# Varying an antibody Fv against a phage tail assembly chaperone

The starting design is an antibody Fv that sits across a helix and a nearby loop of its target, the phage tail assembly chaperone protein (E, or 41 or 14) from Rhodobacterales.

Target sequence: MAHTETYTLEYPFTHKGEEVTELTIRRPKMRDLKKFEAIKDKMKKSFTMLSDLAEIGPDTVEELDPVDFNAASVMIAGFLGVSEEEIQKISGQFPSS

Starting design: VH: QVQLVQSGAEVKKPGSSVKVSCKASGGTLIVIIISWVRQAPGQGLEYLGWIGLFDGMTKYNEKFKGRVTITADKSTSTAYMELSSLRSEDTAVYYCARIDLSNGKAVHFKYWGQGTMVTVSS VL: DVVMTQSPLSLPVTLGQPASISCRSSQSLLSSKGVNYLYWFQQRPGQSPRRLIYKASNLASGVPDRFSGSGSGTDFTLKISRVEAEDVGVYYCMQYLQFPYTFGQGTKLEIK

In silico complex, binder last:
């Protein structure tokens, strides 16, 4: 079903004998939103969101290339209802109309 | 138009620090990483490091670790590169470049700043 | 670090003739998924670098199709089928498989 999106890694890696080549990122449920809202540390929040929504361990998240981490985080922001304008601000880019 | 506009040229003494800014504007692509690259006069390009704009994660070329600090200010859409303990061999044009997200894929280094000349002389 | 070696370093070419630039890496740039992590950039005099080719052989948007890239693993080639005056500049290959990303020394293309 269309409850997930797949992000293909630019930098695949092997972790604990398993090759990681993509992330399958599910849409959040209200329990996820409650959990994430309670996290104040921005870095911990980002790691937790990716770990939970991609259903990979925190140690696997730590092995991601930051290009892939950042791209996946933007996709997650889209699932959380963050507008394209707000994503642009988060990324340091203002859209031109 | 997508633009990366960098701060102006700097003349510095050995042992000091320089902080170069890179302001992003325009376009429909989402910037996810700002990278910093330099080019010594008459020489090739050298990668310094980068910052992820969504999470603030950084990665530095080990050659410069301890001397380079890359930061970002989301409220002004500006990334910064600070290089400390300057030496004459740090004289170079410093470029910022971006990695963007488009249709779920990373787009590497399509857009570059105009460059900032940093001259280190006694 | 992955060392990138270009040849020639200086390339005088007659207008309308082909040009070829070689790039060799000290390690394979071919991923387990069959992707070669190599860029070609053009830097015209006084300008910032411009991306020409990504993933070794894919032409970037807005780049004329007289440019092409080929090769795999450790040996890569940038070709210009018919050199035009606007092609004057320095051409760099860059690997982006392993950080720090590294560039070749550059090839200066001149019209003779």
């Amino acid at each position: 079903m269309a409850h997930t999106e797949t992000y293909t890694l630019e930098y695949p890696f092997t972790h604990k004998g398993e090759e990681v080549t993509e992330l399958t990122i599910r849409r959040p449920k209200m329990r996820d939103l409650k959990k994430f809202e309670a996290i104040k540390d921005k870095m911990k929040k980002s790691f937790t969101m990716l770990s939970d929504l991609a259903e990979i361990g925190p140690d696997t998240v730590e092995e991601l290339d930051p290009v892939d981490f950042n791209a996946a985080s933007v996709m997650i922001a889209g699932f959380l209802g963050v507008s394209e304008e707000e994503i642009q601000k988060i990324s340091g880019q203002f859209p031109s109309s | 138009q997508v633009q990366l506009v960098q701060s102006g040229a700097e003349v510095k003494k050995p042992g000091s620090s320089v902080k170069v800014s890179c302001k992003a504007s325009g376009g429909t692509l989402i910037v996810i990483i700002i990278s910093w690259v330099r080019q010594a006069p008459g020489q090739g390009l050298e990668y310094l490091g980068w910052i992820g704009l969504f999470d603030g994660m950084t990665k530095y070329n080990e050659k410069f670790k301890g001397r380079v600090t890359i930061t970002a200010d989301k409220s002004t859409s500006t990334a910064y590169m600070e290089l400390s303990s300057l030496r004459s061999e740090d004289t170079a044009v410093y470029y910022c470049a971006r990695i963007d997200l488009s249709n779920g894929k990373a787009v590497h280094f399509k857009y570059w700043g105009q460059g900032t000349m940093v001259t280190v002389s006694s | 670090d992955v060392v990138m070696t270009q040849s020639p370093l200086s390339l005088p070419v007659t207008l309308g003739q082909p040009a070829s630039i070689s790039c060799r890496s000290s390690q394979s740039l071919l991923s387990s998924k069959g992707v070669n992590y190599l860029y070609w950039f053009q830097q015209r005099p006084g300008q910032s670098p411009r991306r020409l080719i990504y993933k070794a052989s894919n032409l970037a948007s807005g780049v004329p199709d007289r440019f092409s890239g080929s090769g795999s693993g450790t040996d890569f080639t940038l070709k210009i089928s018919r050199v035009e005056a606007e092609d004057v500049g320095v051409y760099y290959c860059m690997q982006y498989l392993q950080f720090p990303y590294t560039f070749g020394q550059g090839t200066k293309l001149e019209i003779k």

The heavy chain covers the target's helical stretch from Pro66 to Ala77, while the light chain meets the loop around target Glu10 and Tyr11. Binder residues are labelled heavy or light, and numbering runs sequentially along each chain. All structures and changes in binding described here are predictions, with nothing measured. Each mutant is compared with the baseline, the best design up to that point.

## 1. Light Lys33→Asn

Problem: Light Lys33, in CDR-L1, forms a salt bridge with target Glu19 and rests against Thr21. What happens with a shorter, neutral asparagine?

Solution: The predicted effect is positive, and the edit is kept. Asparagine lies against target Pro12, while heavy His108 gains a hydrogen bond to target Tyr11. A closer fit to this loop may outweigh an exposed salt bridge.

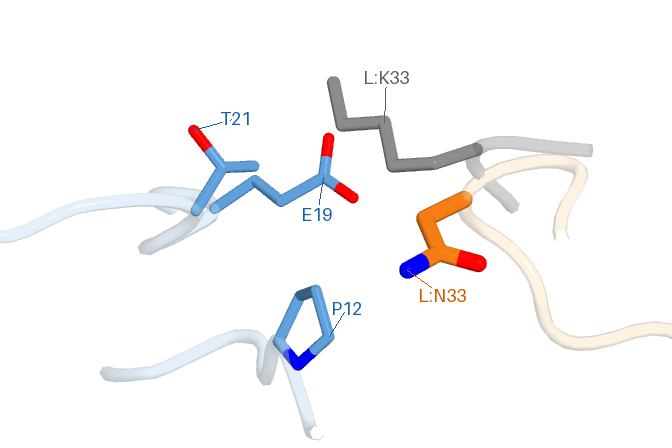
Light Lys33→Asn near target Pro12, Glu19 and Thr21, with the old side chain gray, the new one orange and target residues blue. Throughout, dashed lines are the polar contacts of just the one model drawn; the text counts only contacts that most of the models share.

## 2. Heavy Ile33→Val

Problem: Heavy Ile33, in CDR-H1, leans on target Val67. How does valine, one carbon smaller, compare?

Solution: Predicted binding is about the same, so the baseline stands. Valine only grazes target Val67, suggesting that this contact has some slack.

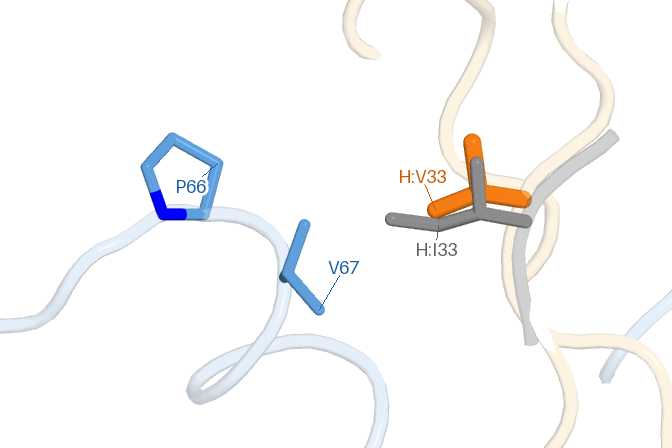
Heavy Ile33→Val beside target Pro66 and Val67.

## 3. Heavy Phe54→Ile

Problem: Heavy Phe54, in CDR-H2, touches target Asn70 and Ser73, and its backbone hydrogen-bonds to that asparagine. What if isoleucine replaces it?

Solution: By the model, the mutant is less likely to bind, and it is dropped. Isoleucine keeps the backbone bond and meets target Ser73, Val74 and Ser91, but heavy Leu53 and Asp55 lose hydrogen bonds to target Asn70. Their combined loss may be the cost.

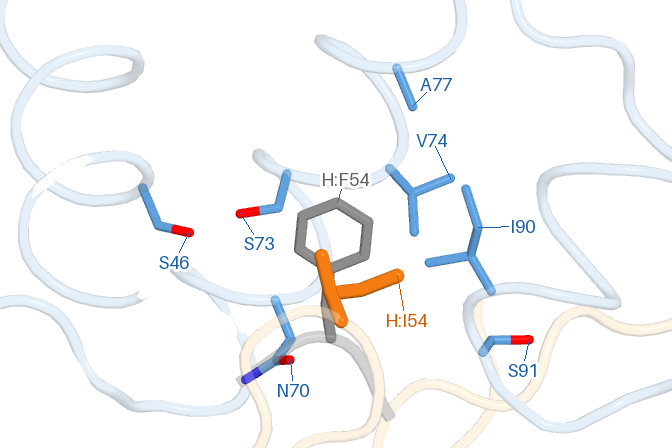
Heavy Phe54→Ile with target Asn70, Ser73, Val74 and Ser91.

## 4. Heavy Ala106→Leu and light Ser31→Tyr

Problem: Heavy Ala106, in CDR-H3, touches target Glu10, while light Ser31, in CDR-L1, has no steady partner. What comes of enlarging them to leucine and tyrosine?

Solution: The pair has a positive predicted effect and joins the baseline. In a shifted pose, leucine reaches target Tyr7, Glu10, Val67 and Ala71. Tyrosine covers target Tyr11 and Pro12 and hydrogen-bonds to the proline's backbone. The newly buried surface probably outweighs contacts lost at heavy Ile30 and Leu53, though neither edit can be credited alone.

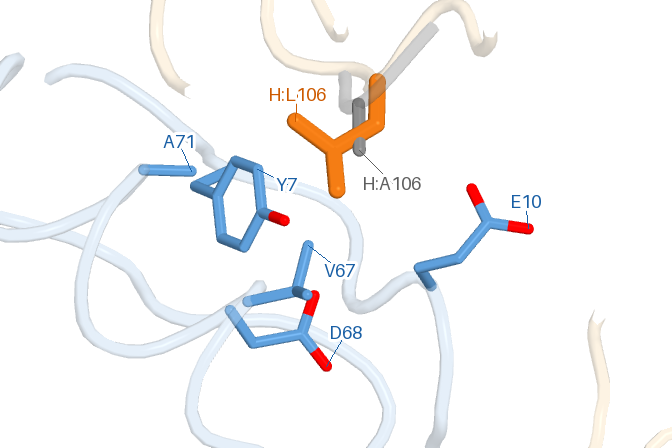
Heavy Ala106→Leu among target Tyr7, Glu10, Val67 and Ala71.

## 5. Heavy Phe54→Val and heavy Asp55→Asn

Problem: Heavy Phe54 now lies along target Ser73, Val74 and Ala77, and heavy Asp55 skims target Lys42, Phe69 and Asn70. How do valine and asparagine fare in their places?

Solution: This mutant is more likely to bind, by the model, and both edits carry forward. Valine contacts target Val74 and asparagine hydrogen-bonds to target Asn70, while light Lys55 loses a salt bridge to target Glu10. Removing a poorly paired charge beside the helix may help, but the two edits are not tested separately.

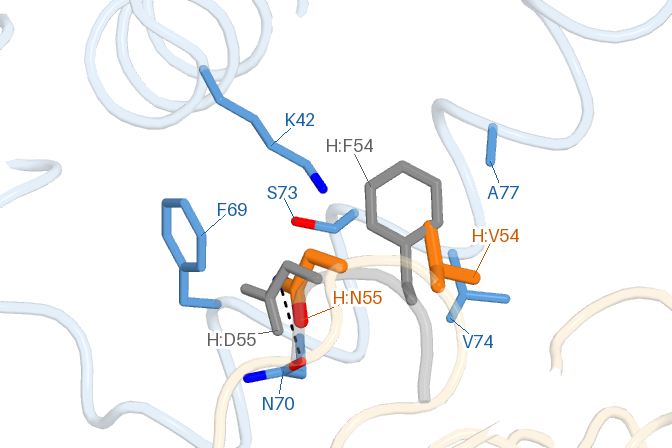
Heavy Phe54→Val and Asp55→Asn by target Phe69, Asn70, Ser73 and Val74.

## 6. Heavy Asn55→Leu

Problem: Heavy Asn55 hydrogen-bonds to target Asn70. What does leucine, similar in size but nonpolar, do here?

Solution: The predicted effect is neutral, and asparagine stays. Leucine gives up the bond and settles against target Ser46, Phe69 and Ser73, apparently an even trade of polar contact for packing.

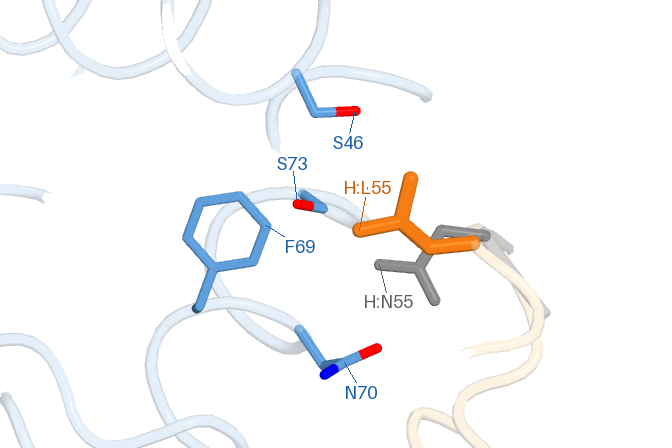
Heavy Asn55→Leu near target Ser46, Phe69, Asn70 and Ser73.

## 7. Heavy Leu101→Val and heavy Leu106→Ile

Problem: In CDR-H3, heavy Leu101 touches target Tyr7 and Met75, and heavy Leu106 touches target Tyr7, Glu10 and Val67. What if they become valine and isoleucine?

Solution: The model finds binding about as likely as before, so both leucines remain. Isoleucine keeps the same partners, valine meets target Ala71 instead, and light Lys55 regains its salt bridge. This patch seems to accept several aliphatic shapes.

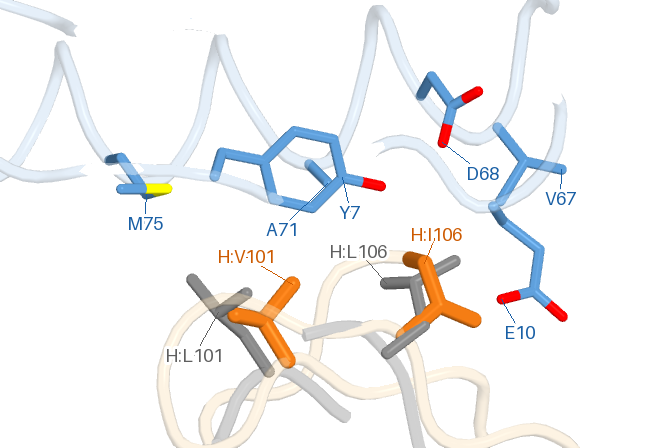
Heavy Leu101→Val and Leu106→Ile with target Tyr7, Glu10, Val67, Ala71 and Met75.

## 8. Heavy Ile32→Val

Problem: Heavy Ile32, in CDR-H1, sits against target Asn70, Ala71 and Val74. What follows from trimming it to valine?

Solution: Binding becomes more likely, by the model, and this is the new baseline. Valine keeps all three partners, heavy Leu106 gains target Ala71, and light Lys55 pairs with target Glu10. The smaller side chain may let the neighbouring loops seat better.

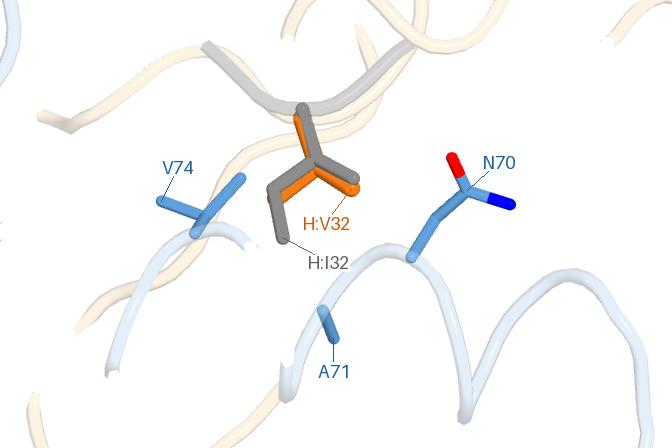
Heavy Ile32→Val against target Asn70, Ala71 and Val74, with the old binder laid onto the new pose.

## 9. Heavy Leu29→Asp and heavy Gly52→Tyr

Problem: Heavy Leu29, in CDR-H1, makes no lasting target contact, and heavy Gly52, in CDR-H2, just brushes target Asn70. How do aspartate and tyrosine change things?

Solution: The predicted effect is strongly negative, and neither edit is kept. Tyrosine contacts target Pro66, Val67 and Asn70 and hydrogen-bonds to the Val67 backbone, but the pose moves and heavy Val32 and Ile33 lose helix contacts. The ring may wedge them away, although a new charge at heavy position 29 could also unsettle their loop.

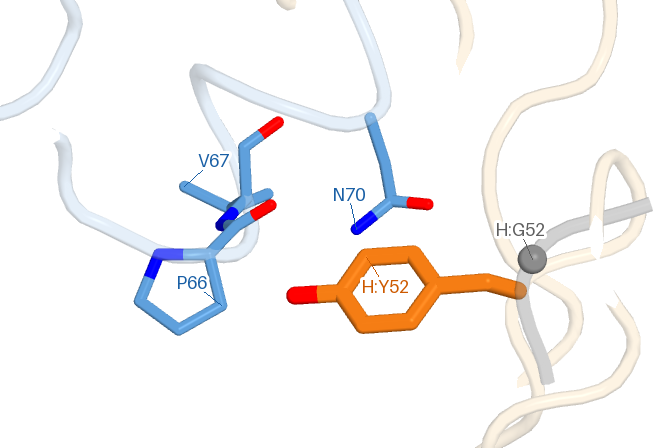
Heavy Gly52→Tyr beside target Pro66, Val67 and Asn70.

## 10. Heavy Val31→Trp

Problem: Heavy Val31, in CDR-H1, has only glancing contact with target Val74. What does the much larger tryptophan do?

Solution: It leaves the design less likely to bind, by the model, so valine stays. Tryptophan makes the same faint contact, and the contacts do not explain the decline.

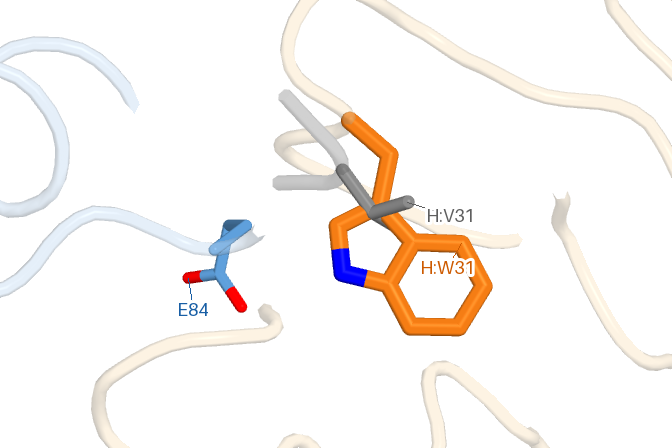
Heavy Val31→Trp with target Glu84.

## 11. Heavy Leu101→Gly

Problem: Heavy Leu101 rests on target Tyr7 and Met75. What happens with glycine, which has no side chain?

Solution: The predicted effect is negative, and the baseline holds. Glycine finds no steady partner and the pose shifts. Since valine is tolerated in mutant 7, the position probably needs some nonpolar bulk, and glycine may also loosen the loop.

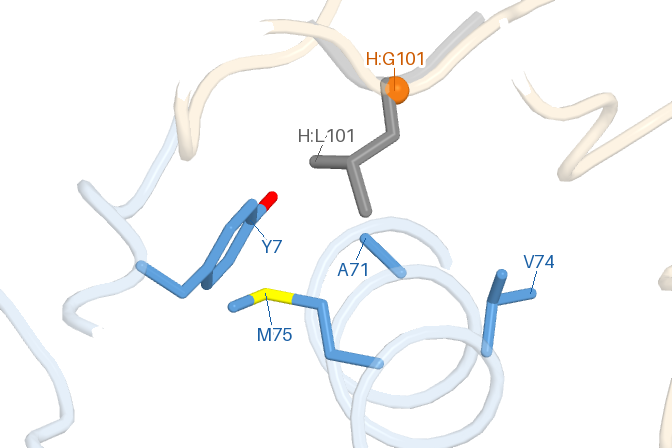
Heavy Leu101→Gly near target Tyr7, Ala71, Val74 and Met75.

## 12. Heavy Asn55→Phe and light Tyr96→Ala

Problem: Heavy Asn55 hydrogen-bonds to target Asn70, and light Tyr96, in CDR-L3, bonds through its backbone to target Tyr11. What if they become phenylalanine and alanine?

Solution: Modelled binding hardly changes, and the pair is set aside. The pose adjusts, with phenylalanine against target Ser46, Phe69 and Ser73. Alanine preserves the backbone bond, which needs no ring. Both edits may be tolerated, or their effects may cancel.

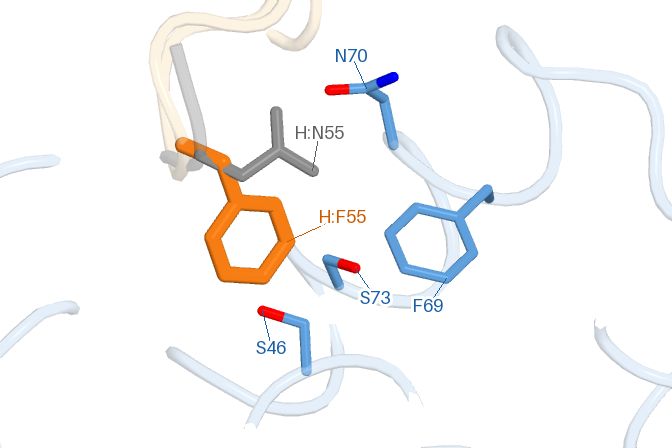
Heavy Asn55→Phe among target Ser46, Phe69, Asn70 and Ser73.

## 13. Heavy His108→Asn

Problem: Heavy His108, in CDR-H3, lies against target Glu10. How does a smaller polar residue, asparagine, compare?

Solution: The model rates this mutant more likely to bind, and it becomes the baseline. Asparagine scarcely reaches target Glu10, while light Tyr96 now packs against that glutamate. Removing the histidine ring may give the target loop room to settle toward the light chain.

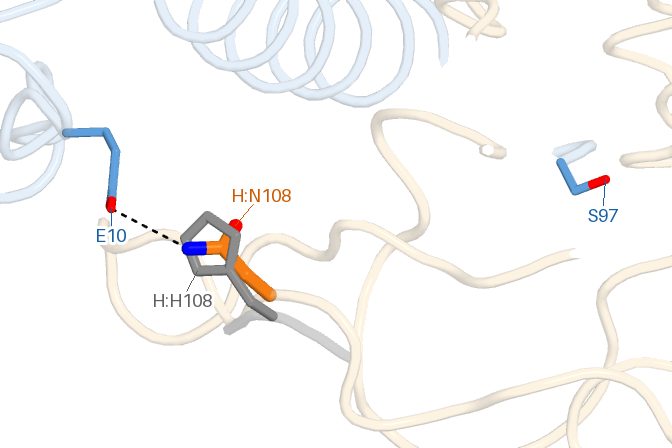
Heavy His108→Asn with target Glu10 and Ser97.

## 14. Heavy Asn55→Thr

Problem: The amide of heavy Asn55 hydrogen-bonds to target Asn70. What changes with threonine?

Solution: Predicted binding stays level, so asparagine is retained. Threonine also bonds to target Asn70, and it packs against that residue and Phe69. Its hydroxyl appears to stand in for the amide.

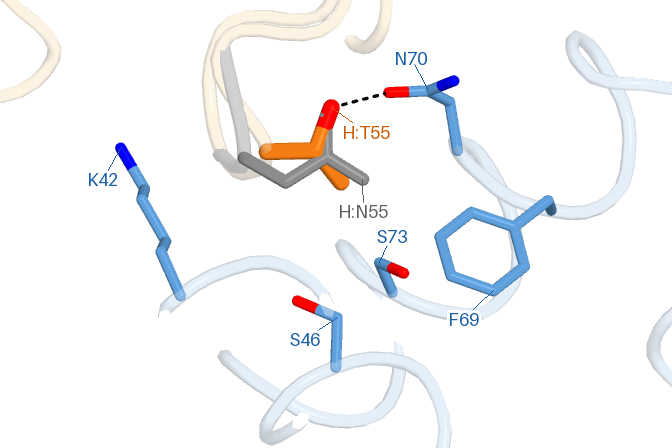
Heavy Asn55→Thr near target Phe69, Asn70 and Ser73.

## 15. Light Ser32→Arg

Problem: Light Ser32, in CDR-L1, grazes target Pro12. What is the effect of a long, positively charged arginine?

Solution: By the model, the mutant is about equally likely to bind, and serine stays. Arginine reaches target Phe13 but forms no salt bridge, so the contact may only repay the cost of restraining a flexible side chain.

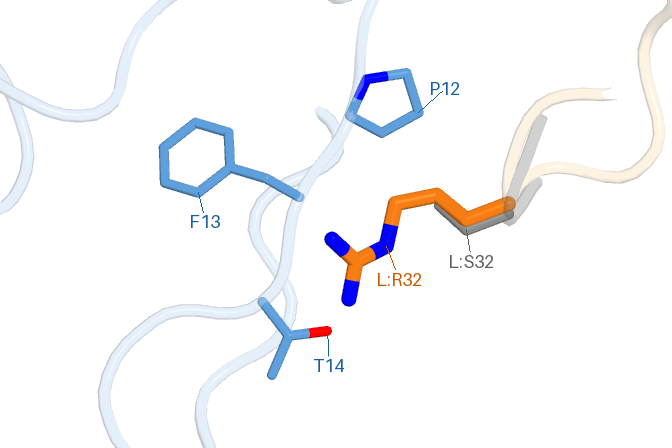
Light Ser32→Arg beside target Pro12, Phe13 and Thr14.

## 16. Light Tyr37→Lys

Problem: Light Tyr37, in CDR-L1, touches target Glu10 and Tyr11 and hydrogen-bonds to the glutamate's backbone. How does lysine fare?

Solution: The predicted effect is neutral, leaving tyrosine in place. Lysine keeps the hydrogen bond and the contact with target Tyr11, and adds a salt bridge to Glu10. That gain may be offset by losing the ring and stripping water from the charges.

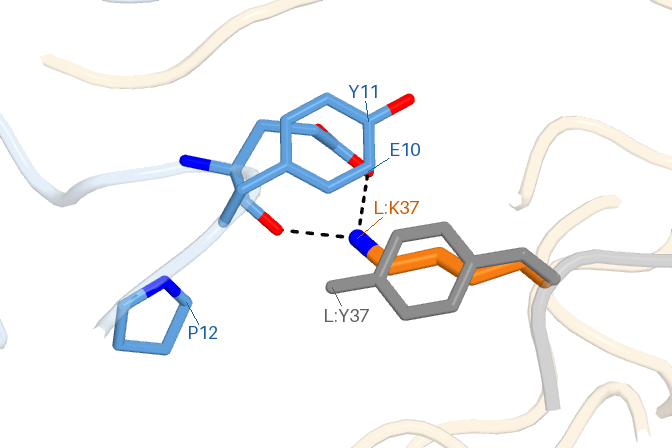
Light Tyr37→Lys with target Glu10, Tyr11 and Pro12.

## 17. Heavy Gly52→Val

Problem: Heavy Gly52 makes slight contact with target Asn70. What if valine takes its place?

Solution: The mutant is far less likely to bind, by the model, and is discarded. No reliable pose emerges, so its contacts cannot be read. Together with mutant 9, this suggests that the site lacks room for a bulky side chain or needs a backbone shape that favors glycine.

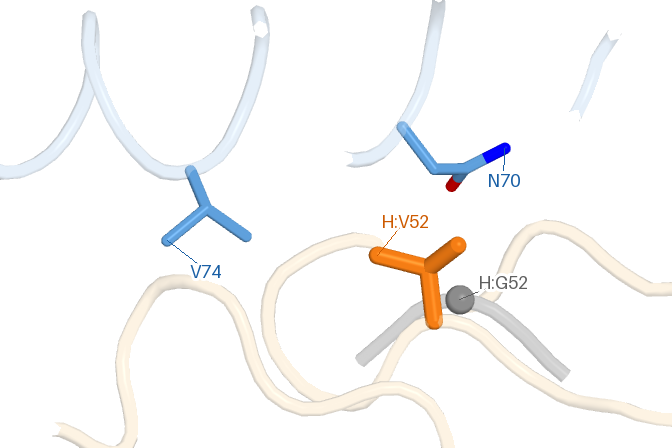
Heavy Gly52→Val near target Asn70 and Val74, with the mutant laid onto the earlier design's pose.

## 18. Light Lys55→Asn

Problem: Light Lys55, in CDR-L2, forms a salt bridge with target Glu10. What happens with uncharged asparagine?

Solution: Little changes in predicted binding, and lysine remains. Asparagine has no steady target contact, which suggests that the salt bridge adds little, perhaps because water competes for both charges.

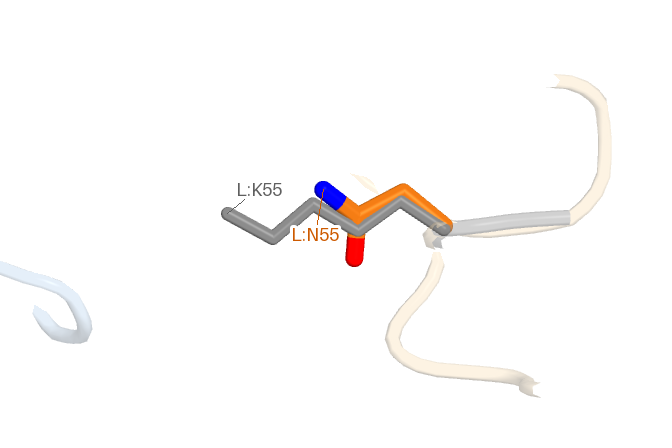
Light Lys55→Asn, with the old binder laid onto the new pose and no target residue close enough to draw.

## What this target wants from a binder

The best design overall is mutant 13, which by the model is far more likely to bind than the start and has a confidently predicted interface.

Final design: VH: QVQLVQSGAEVKKPGSSVKVSCKASGGTLIVVIISWVRQAPGQGLEYLGWIGLVNGMTKYNEKFKGRVTITADKSTSTAYMELSSLRSEDTAVYYCARIDLSNGKLVNFKYWGQGTMVTVSS VL: DVVMTQSPLSLPVTLGQPASISCRSSQSLLYSNGVNYLYWFQQRPGQSPRRLIYKASNLASGVPDRFSGSGSGTDFTLKISRVEAEDVGVYYCMQYLQFPYTFGQGTKLEIK

It carries heavy Ile32→Val, Phe54→Val, Asp55→Asn, Ala106→Leu and His108→Asn, with light Ser31→Tyr and Lys33→Asn.

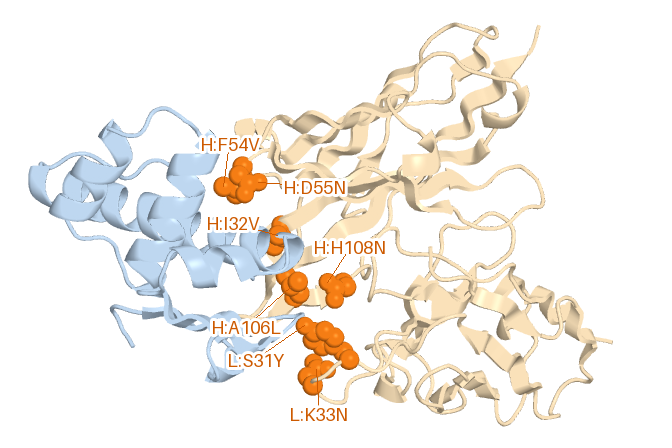
The whole final complex, with the target pale blue, the binder pale orange and side chains that differ from the start as orange spheres.

Along the target helix, the predictions favor nonpolar cover: compact heavy Val32, Ile33 and Val54 over target Val67, Ala71 and Val74, with heavy Trp50 and Met57 around target Pro66. Heavy Val54 is supported only as a pair with Asn55. Heavy position 55 accepts uncharged residues that either hydrogen-bond to target Asn70 or pack near Phe69. Between the helix and target Tyr7, the model favors aliphatic side chains at heavy 101 and 106, with a small polar asparagine nearby at heavy 108.

At the target loop from Glu10 to Pro12, the favored arrangement combines close packing by light Tyr31, Asn33 and Tyr37 with hydrogen bonds involving backbone atoms at light 31, 37 and 96. Salt bridges here bring little predicted benefit.

The predictions argue against bulk in place of heavy Gly52 above all, and also against glycine at heavy 101, tryptophan at heavy 31, and isoleucine at heavy 54 beside Asp55. Added size seems useful where it reaches uncovered target surface, while at tight spots a smaller residue may let its neighbours fit better.